# Side-chain substitutions in a minibinder directed at an ArsR family regulator

The starting design was an 82-residue minibinder that laid two helices against a largely helical surface of an ArsR family transcriptional regulator from unclassified Alphaproteobacteria. All structures, and all judgements of whether a change strengthened, weakened or preserved binding, were computed rather than measured.

Target sequence: MEIKSAAASLTALGHEGRLVVYRRLVRAGPAGLAAGVLAREVGLAPNTLSASLKVLVHAGLVTSRRDGRSVVYAAAFDHMATLIAYLVENCCLEAIALPSCIVAEGMS

Starting design: GGSGSDDDEQQRIIEQFAKEAKKLRKYVKKLKKKGASGKAKKAIKIIIELLIDFLEAIIEINPNPRAERILEQLKELLKAIS

Predicted structure:
């Protein structure tokens, strides 16, 4: 994983509302959740959820698929596995420099 | 590799998480001996918690003894760094 891809993923997750959405999709597993179910469970308006999902999909953290008339979203488990490996590699190889590797900026 | 099935992909993800859990365990032991900063502990906790979330999701859908052992090890590691 390249540093630009890791930075984009961390930026996408560095928003409280998007992190809530992302973690709920992780808990749903590879099958994911329909957008309507997800909106109800996280307590977001449909427009706000749609905006969050677009950011997460663009970063590669979430995938979408059509299931009849519904859109189903799922966390990309392989993408997160590579992101975690990137973070651990840059911290474990530089044990003394761990705080500088792990301090994800949240932000923007 | 030549894998393309969902089971093969999940096994690769579990294998990757096992490797990262091993690295994290060794790193936590070094940090405890040296006296880790609060920032280092927070960062490692976040990584461990994400690994736990993903393994719990995998195990719930497709029970896997290897994933369950890794999950137990990560939960112990989280307690150790607290």

On the binder's first helix, Ile13, Gln16 and Phe17 covered the region around target Phe77 and Ala81, while Glu20, Lys23 and Leu24 gathered at target Val88. On the second, Phe54, Ala57 and Ile58 met target Phe77, and Asp53 formed a salt bridge with target Arg23. Each step modified the best design so far, called the reference. Residues belong to the binder unless identified as the target's.

## 1. Phenylalanine 17 to tyrosine and leucine 50 to methionine

Phe17 rested on target Ala81, whereas Leu50, on the second helix, had no steady partner. The modelled variant seemed to bind about as well as the reference and was set aside. Tyr17 kept its contact and Met50 reached target Leu13 and Met80, but the extra packing brought no evident net benefit.

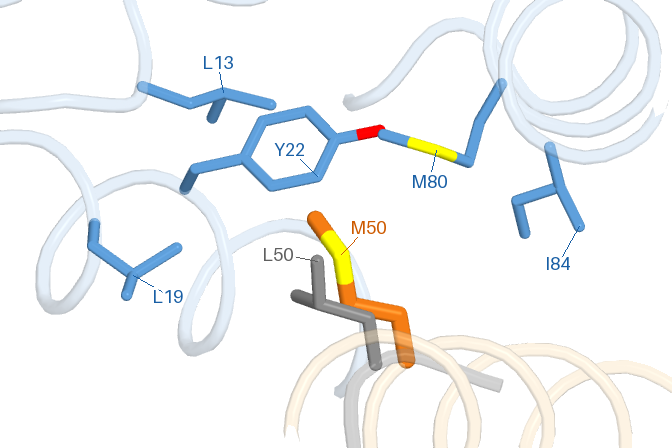
Leucine 50 (gray) to methionine (orange), with target residues including Leu13 and Met80 in blue. Dashes in these pictures mark polar contacts in a single prediction; the text goes by what most predictions agree on, which may be fewer bonds.

## 2. Lysine 19 to arginine and phenylalanine 54 to methionine

Lys19, on the first helix, made no lasting contact, while Phe54 lay against target Tyr22, Val26, Phe77 and Met80. Introduced together, the substitutions tightened predicted binding, and the variant became the reference. Met54 retained these partners except target Tyr22, Arg19 stayed unengaged, and Glu20 left target Val88. Flexible methionine may have fitted the hydrophobic patch more comfortably, although its effect was not isolated.

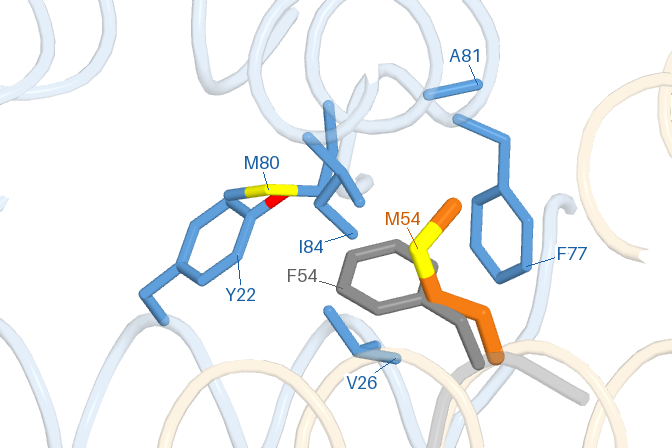
Phenylalanine 54 to methionine, with target Tyr22, Val26, Phe77 and Met80.

## 3. Alanine 40 to glutamate

Ala40, on the second helix, only grazed target Glu94. Its replacement had an essentially neutral influence on computed binding and was not kept. Glu40 found no steady partner, suggesting that its charge was tolerated at the edge of the interface.

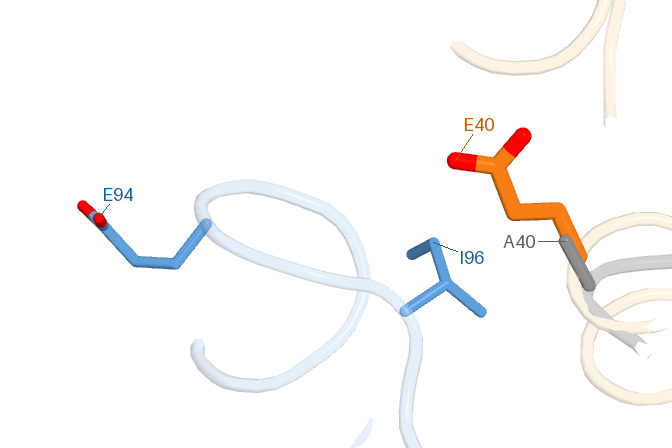
Alanine 40 to glutamate, with target Glu94 and Ile96.

## 4. Glutamine 16 to histidine and aspartate 53 to glutamate

Gln16 hydrogen-bonded to the backbone of target Ala81, and Asp53 paired with target Arg23 and Arg27. The variant was predicted to underperform the reference, which stood. His16 bonded to target Asp78 instead, and Glu53 held only target Arg23. Losing the backbone bond, a salt bridge or both plausibly outweighed the packing gained elsewhere.

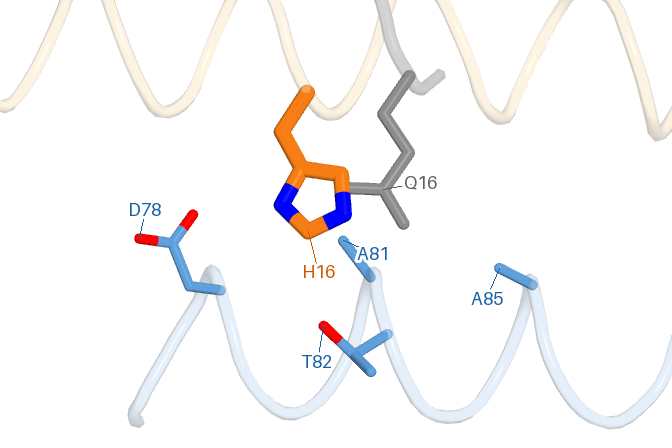
Glutamine 16 to histidine, with target Asp78, Ala81 and Thr82.

## 5. Leucine 24 to glutamate and alanine 43 to valine

Leu24 sat against target Val88, and Ala43, on the second helix, against target Leu93. Predicted binding deteriorated sharply, and the pair was discarded. The variant could not be placed reliably on the target, so its contacts were unknown. A charge facing a nonpolar surface was a likely cause, although the bulkier valine may have contributed.

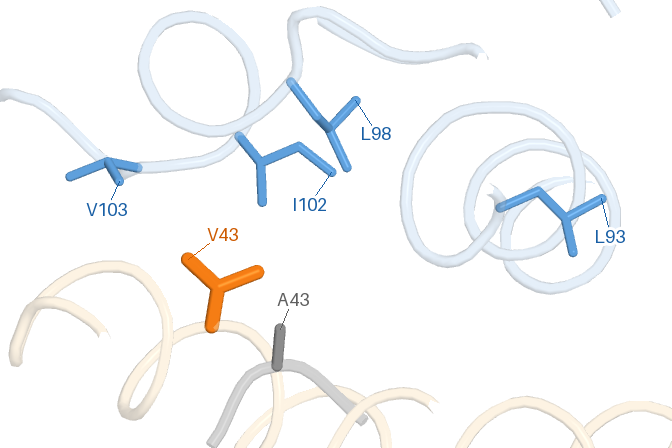
Alanine 43 to valine, with target Leu93, Leu98, Ile102 and Val103.

## 6. Glutamate 20 to aspartate

Glu20 leaned on target Ala85. Shortening it by one methylene group was expected to improve binding, and this substitution was carried forward. The binder shifted, with Asp20 touching target Ile84 and Ala85 and hydrogen-bonding to the latter's backbone. Tyr27 gained target Leu93 and Ile47 gained target Ile84, although Gln16 lost its backbone bond. The shorter side chain probably let both helices settle more favorably.

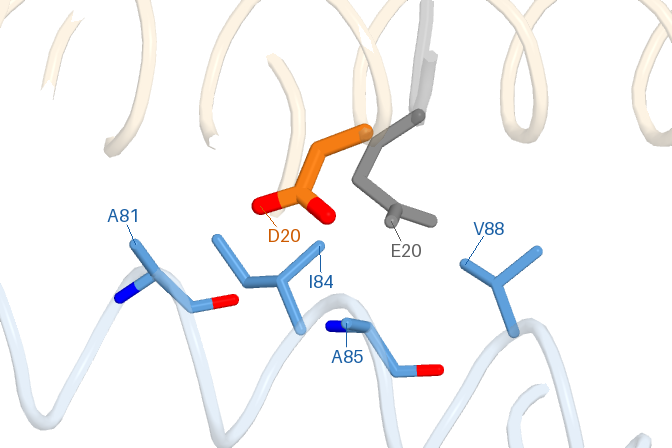
Glutamate 20 to aspartate, with target Ile84, Ala85 and Val88.

## 7. Isoleucine 61 to leucine

Ile61, on the second helix, brushed the target loop at Gly29 and Pro30. In the modelled complex the variant seemed no different as a binder, and the reference remained. Leu61 lay more fully on target Pro30 while Ile44 lost target Leu93, changes that may have offset each other.

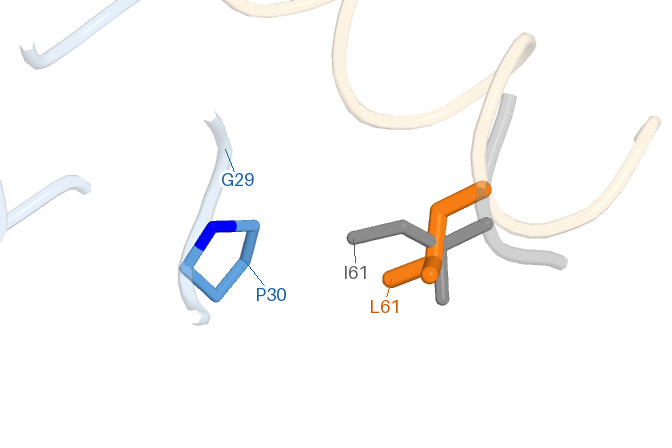
Isoleucine 61 to leucine, with target Gly29 and Pro30.

## 8. Lysine 39 to arginine and isoleucine 44 to tyrosine

On the second helix, Lys39 scarcely reached target Ala97, and Ile44 contacted target Leu93. Built into the reference, the pair loosened predicted binding and was dropped. Arg39 had no steady partner and Tyr44 still met target Leu93, so the contacts did not explain the decline.

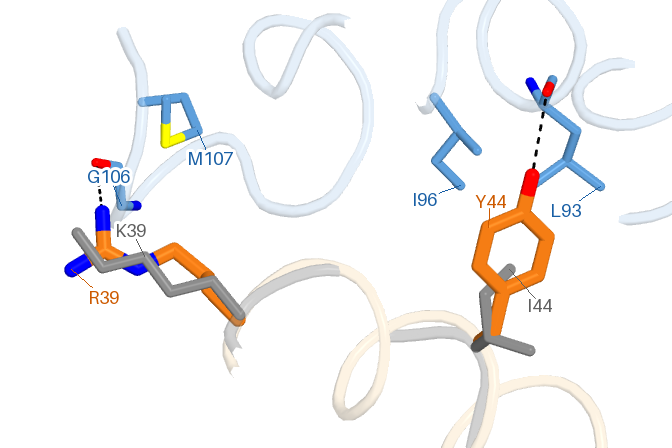
Lysine 39 to arginine and isoleucine 44 to tyrosine, with target Leu93 and Ile96 and the old binder superposed on the new pose.

## 9. Leucine 24 to alanine and tyrosine 27 to glycine

Leu24 covered target Val88. One turn along, Tyr27 lay on target Leu93 and Glu94, hydrogen-bonding to the latter's backbone and side chain. The two truncations strongly disfavored computed binding and were not retained. Ala24 hardly reached target Val88 and Gly27 held nothing steadily, although Ile47 gained target Leu87. Lost packing and hydrogen bonds probably mattered, and glycine may also have destabilized the helix.

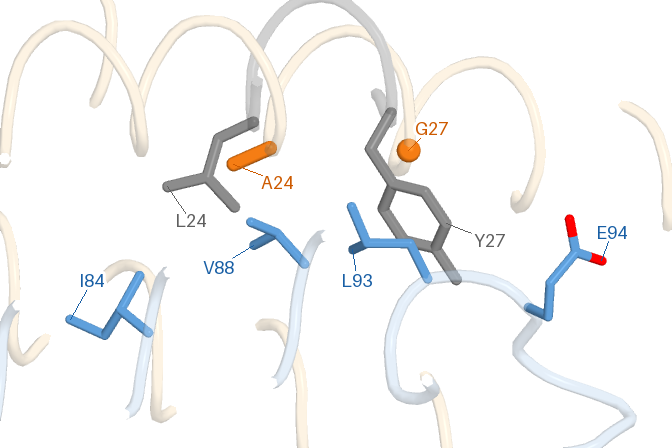
Tyrosine 27 to glycine and leucine 24 to alanine, with target Val88, Leu93 and Glu94.

## 10. Aspartate 20 to asparagine and tyrosine 27 to tryptophan

Asp20 hydrogen-bonded to the backbone of target Ala85, and Tyr27 to target Glu94. In prediction the variant fell short of the reference, which was kept. Asn20 bonded to the backbone of target Ala81 instead, while Trp27 kept target Leu93 but lost target Glu94. Either change in polar contacts could have been responsible.

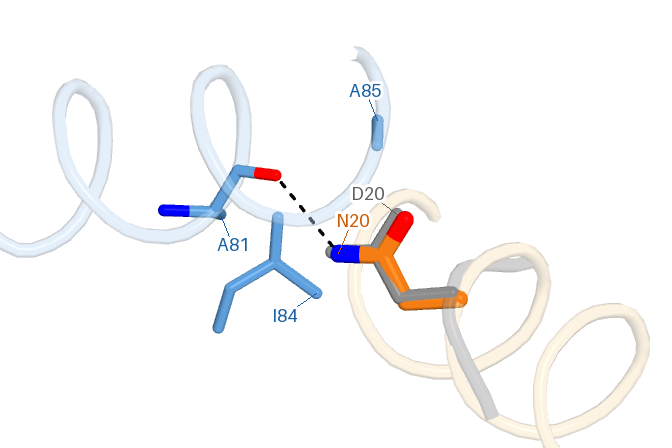
Aspartate 20 to asparagine, with target Ala81, Ile84 and Ala85.

## 11. Leucine 24 to aspartate and aspartate 53 to phenylalanine

Leu24 adjoined target Val88, and Asp53 bridged target Arg23 and Arg27. Computed binding fell far below that of the reference, and neither substitution was kept. No dependable binding arrangement emerged. Both changes presumably mismatched their surroundings, placing a charge beside a hydrophobic residue and depriving the arginines of an acidic partner.

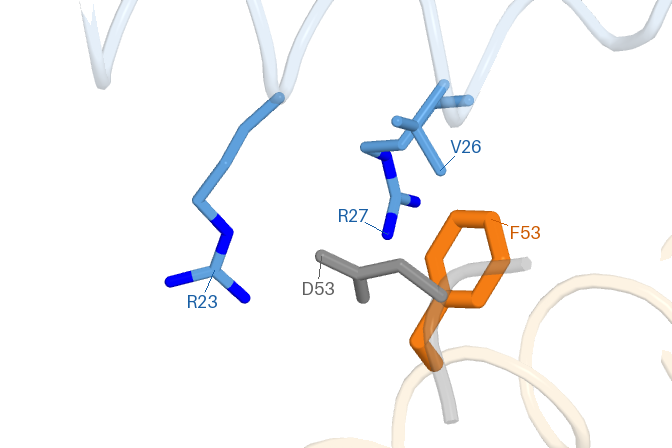
Aspartate 53 to phenylalanine, with target Arg23, Val26 and Arg27 and the variant superposed on the earlier design's pose.

## 12. Alanine 40 to leucine and isoleucine 47 to valine

On the second helix, Ala40 now skimmed target Ala97, and Ile47 rested on target Ile84. The substitutions were expected to leave binding much as it was, and the reference stood. Leu40 reached target Leu93 and Glu94, and Val47 kept its partner, but Ile44 lost target Leu93. Packing appeared to have been merely redistributed.

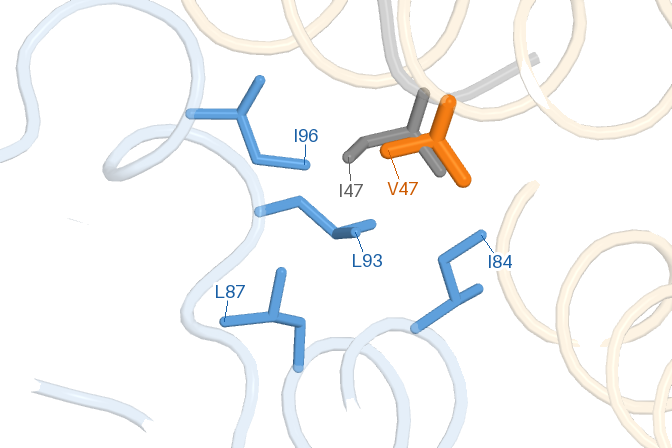
Isoleucine 47 to valine, with target Ile84, Leu87 and Leu93.

## 13. Leucine 24 to alanine and leucine 51 to phenylalanine

Leu24 met target Val88, and Leu51, on the second helix, met target Ile84. Modelled with the target, the variant seemed a weaker binder and was set aside. Phe51 preserved its contact, whereas Ala24 only grazed target Val88. Reduced packing at position 24 was consistent with earlier steps, although a cost from the phenylalanine could not be excluded.

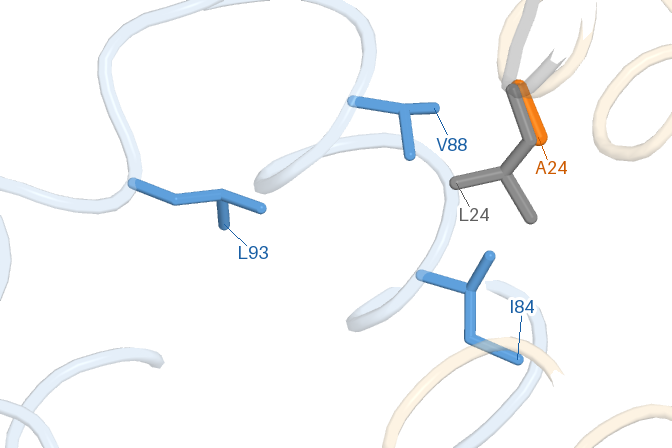
Leucine 24 to alanine, with target Ile84, Val88 and Leu93.

## 14. Isoleucine 46 to leucine

Ile46, on the second helix, had no persistent target contact. Placed in the reference, leucine tightened predicted binding and was adopted. Leu46 reached target Leu19, suggesting that moving the branch point away from the backbone brought a further hydrophobic surface within reach.

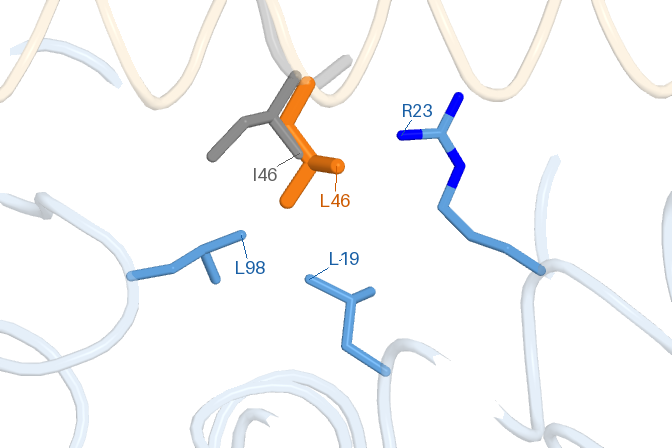
Isoleucine 46 to leucine, with target Leu19, Arg23 and Leu98.

## 15. Lysine 23 to arginine and glutamate 49 to aspartate

Lys23 lay on target Val88 and formed a salt bridge with target Glu89, while Glu49, on the second helix, paired with target Arg23. Together the substitutions favored computed binding and entered the reference. The binder's new Arg23 kept the lysine's contacts and added target Ala85, whereas Asp49 only brushed target Arg23 in this model. Broader packing by arginine may have helped, but the two effects were not separated.

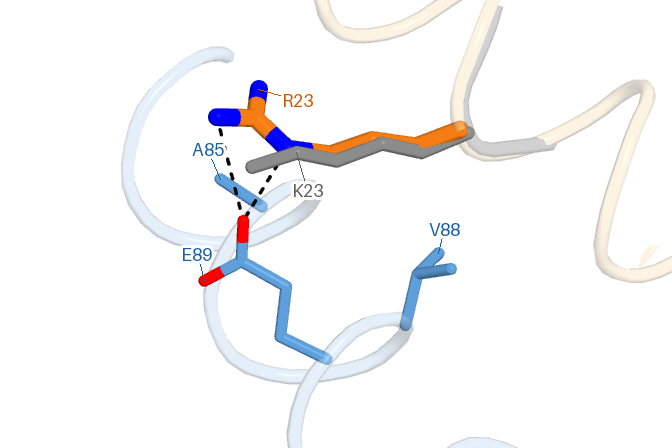
Lysine 23 to arginine, with target Ala85, Val88 and Glu89.

## 16. Lysine 39 to alanine and leucine 51 to methionine

Lys39 now had no steady partner, and Leu51 made only marginal contact with target Ile84. The variant was predicted to outperform the reference and replaced it. Met51 settled against target Ile84, and Ala39 lightly touched target Val103. The binder also shifted, with Ile13 gaining target Ala81 and Asp20 losing target Ile84, among other exchanges. Methionine's reach, the removal of lysine or both may have allowed a better fit.

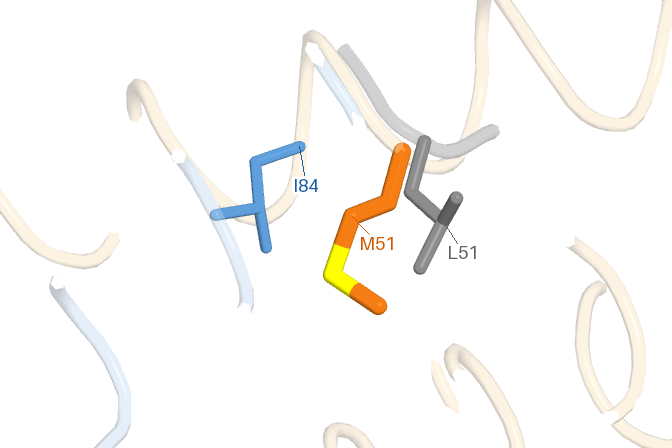
Leucine 51 to methionine, with target Ile84.

## The resulting design and the target's preferences

The design from step 16 was the best overall and was predicted to bind far better than the start, with a confidently modelled interface. Its substituted residues were Arg19, Asp20, Arg23, Ala39, Leu46, Asp49, Met51 and Met54.

Final design: GGSGSDDDEQQRIIEQFARDAKRLRKYVKKLKKKGASGAAKKAIKLIIDLMIDMLEAIIEINPNPRAERILEQLKELLKAIS

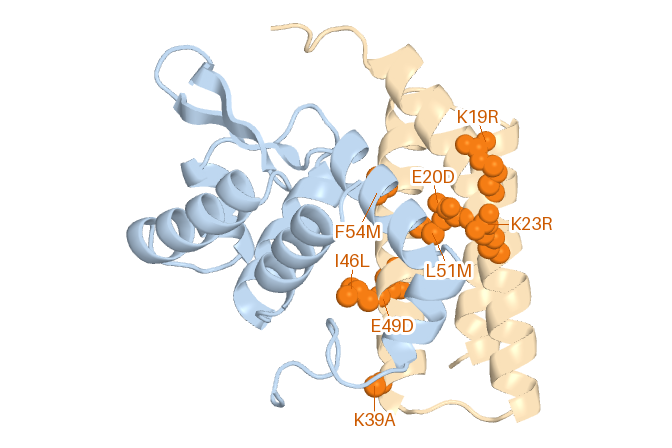
The final complex, with the target in pale blue, the binder in pale orange and side chains that differ from the start as orange spheres.

The predictions favored a hydrophobic face spanning both helices. Ile13, Met54, Ala57 and Ile58 covered target Phe77, Phe17 and Met51 met target Ile84, Leu46 reached target Leu19, and Leu24 and Tyr27 lay on target Val88 and Leu93, respectively. Around this face they favored a short aspartate at position 20, arginine at 23 (tested only alongside Asp49), and acidic residues opposite the target's arginines. In the final model, Asp49 formed a salt bridge with target Arg23, and Asp53 with target Arg23 and Arg27.

The predictions disfavored variants that shrank or charged Leu24, replaced Tyr27 or Asp53, or placed tyrosine at 44, although each of these changes came with a second substitution. Added packing at positions 40 and 61 brought no evident gain. Overall, they favored modest changes in side-chain length and shape that kept nonpolar residues on the target's hydrophobic surface and complementary charges at its rim.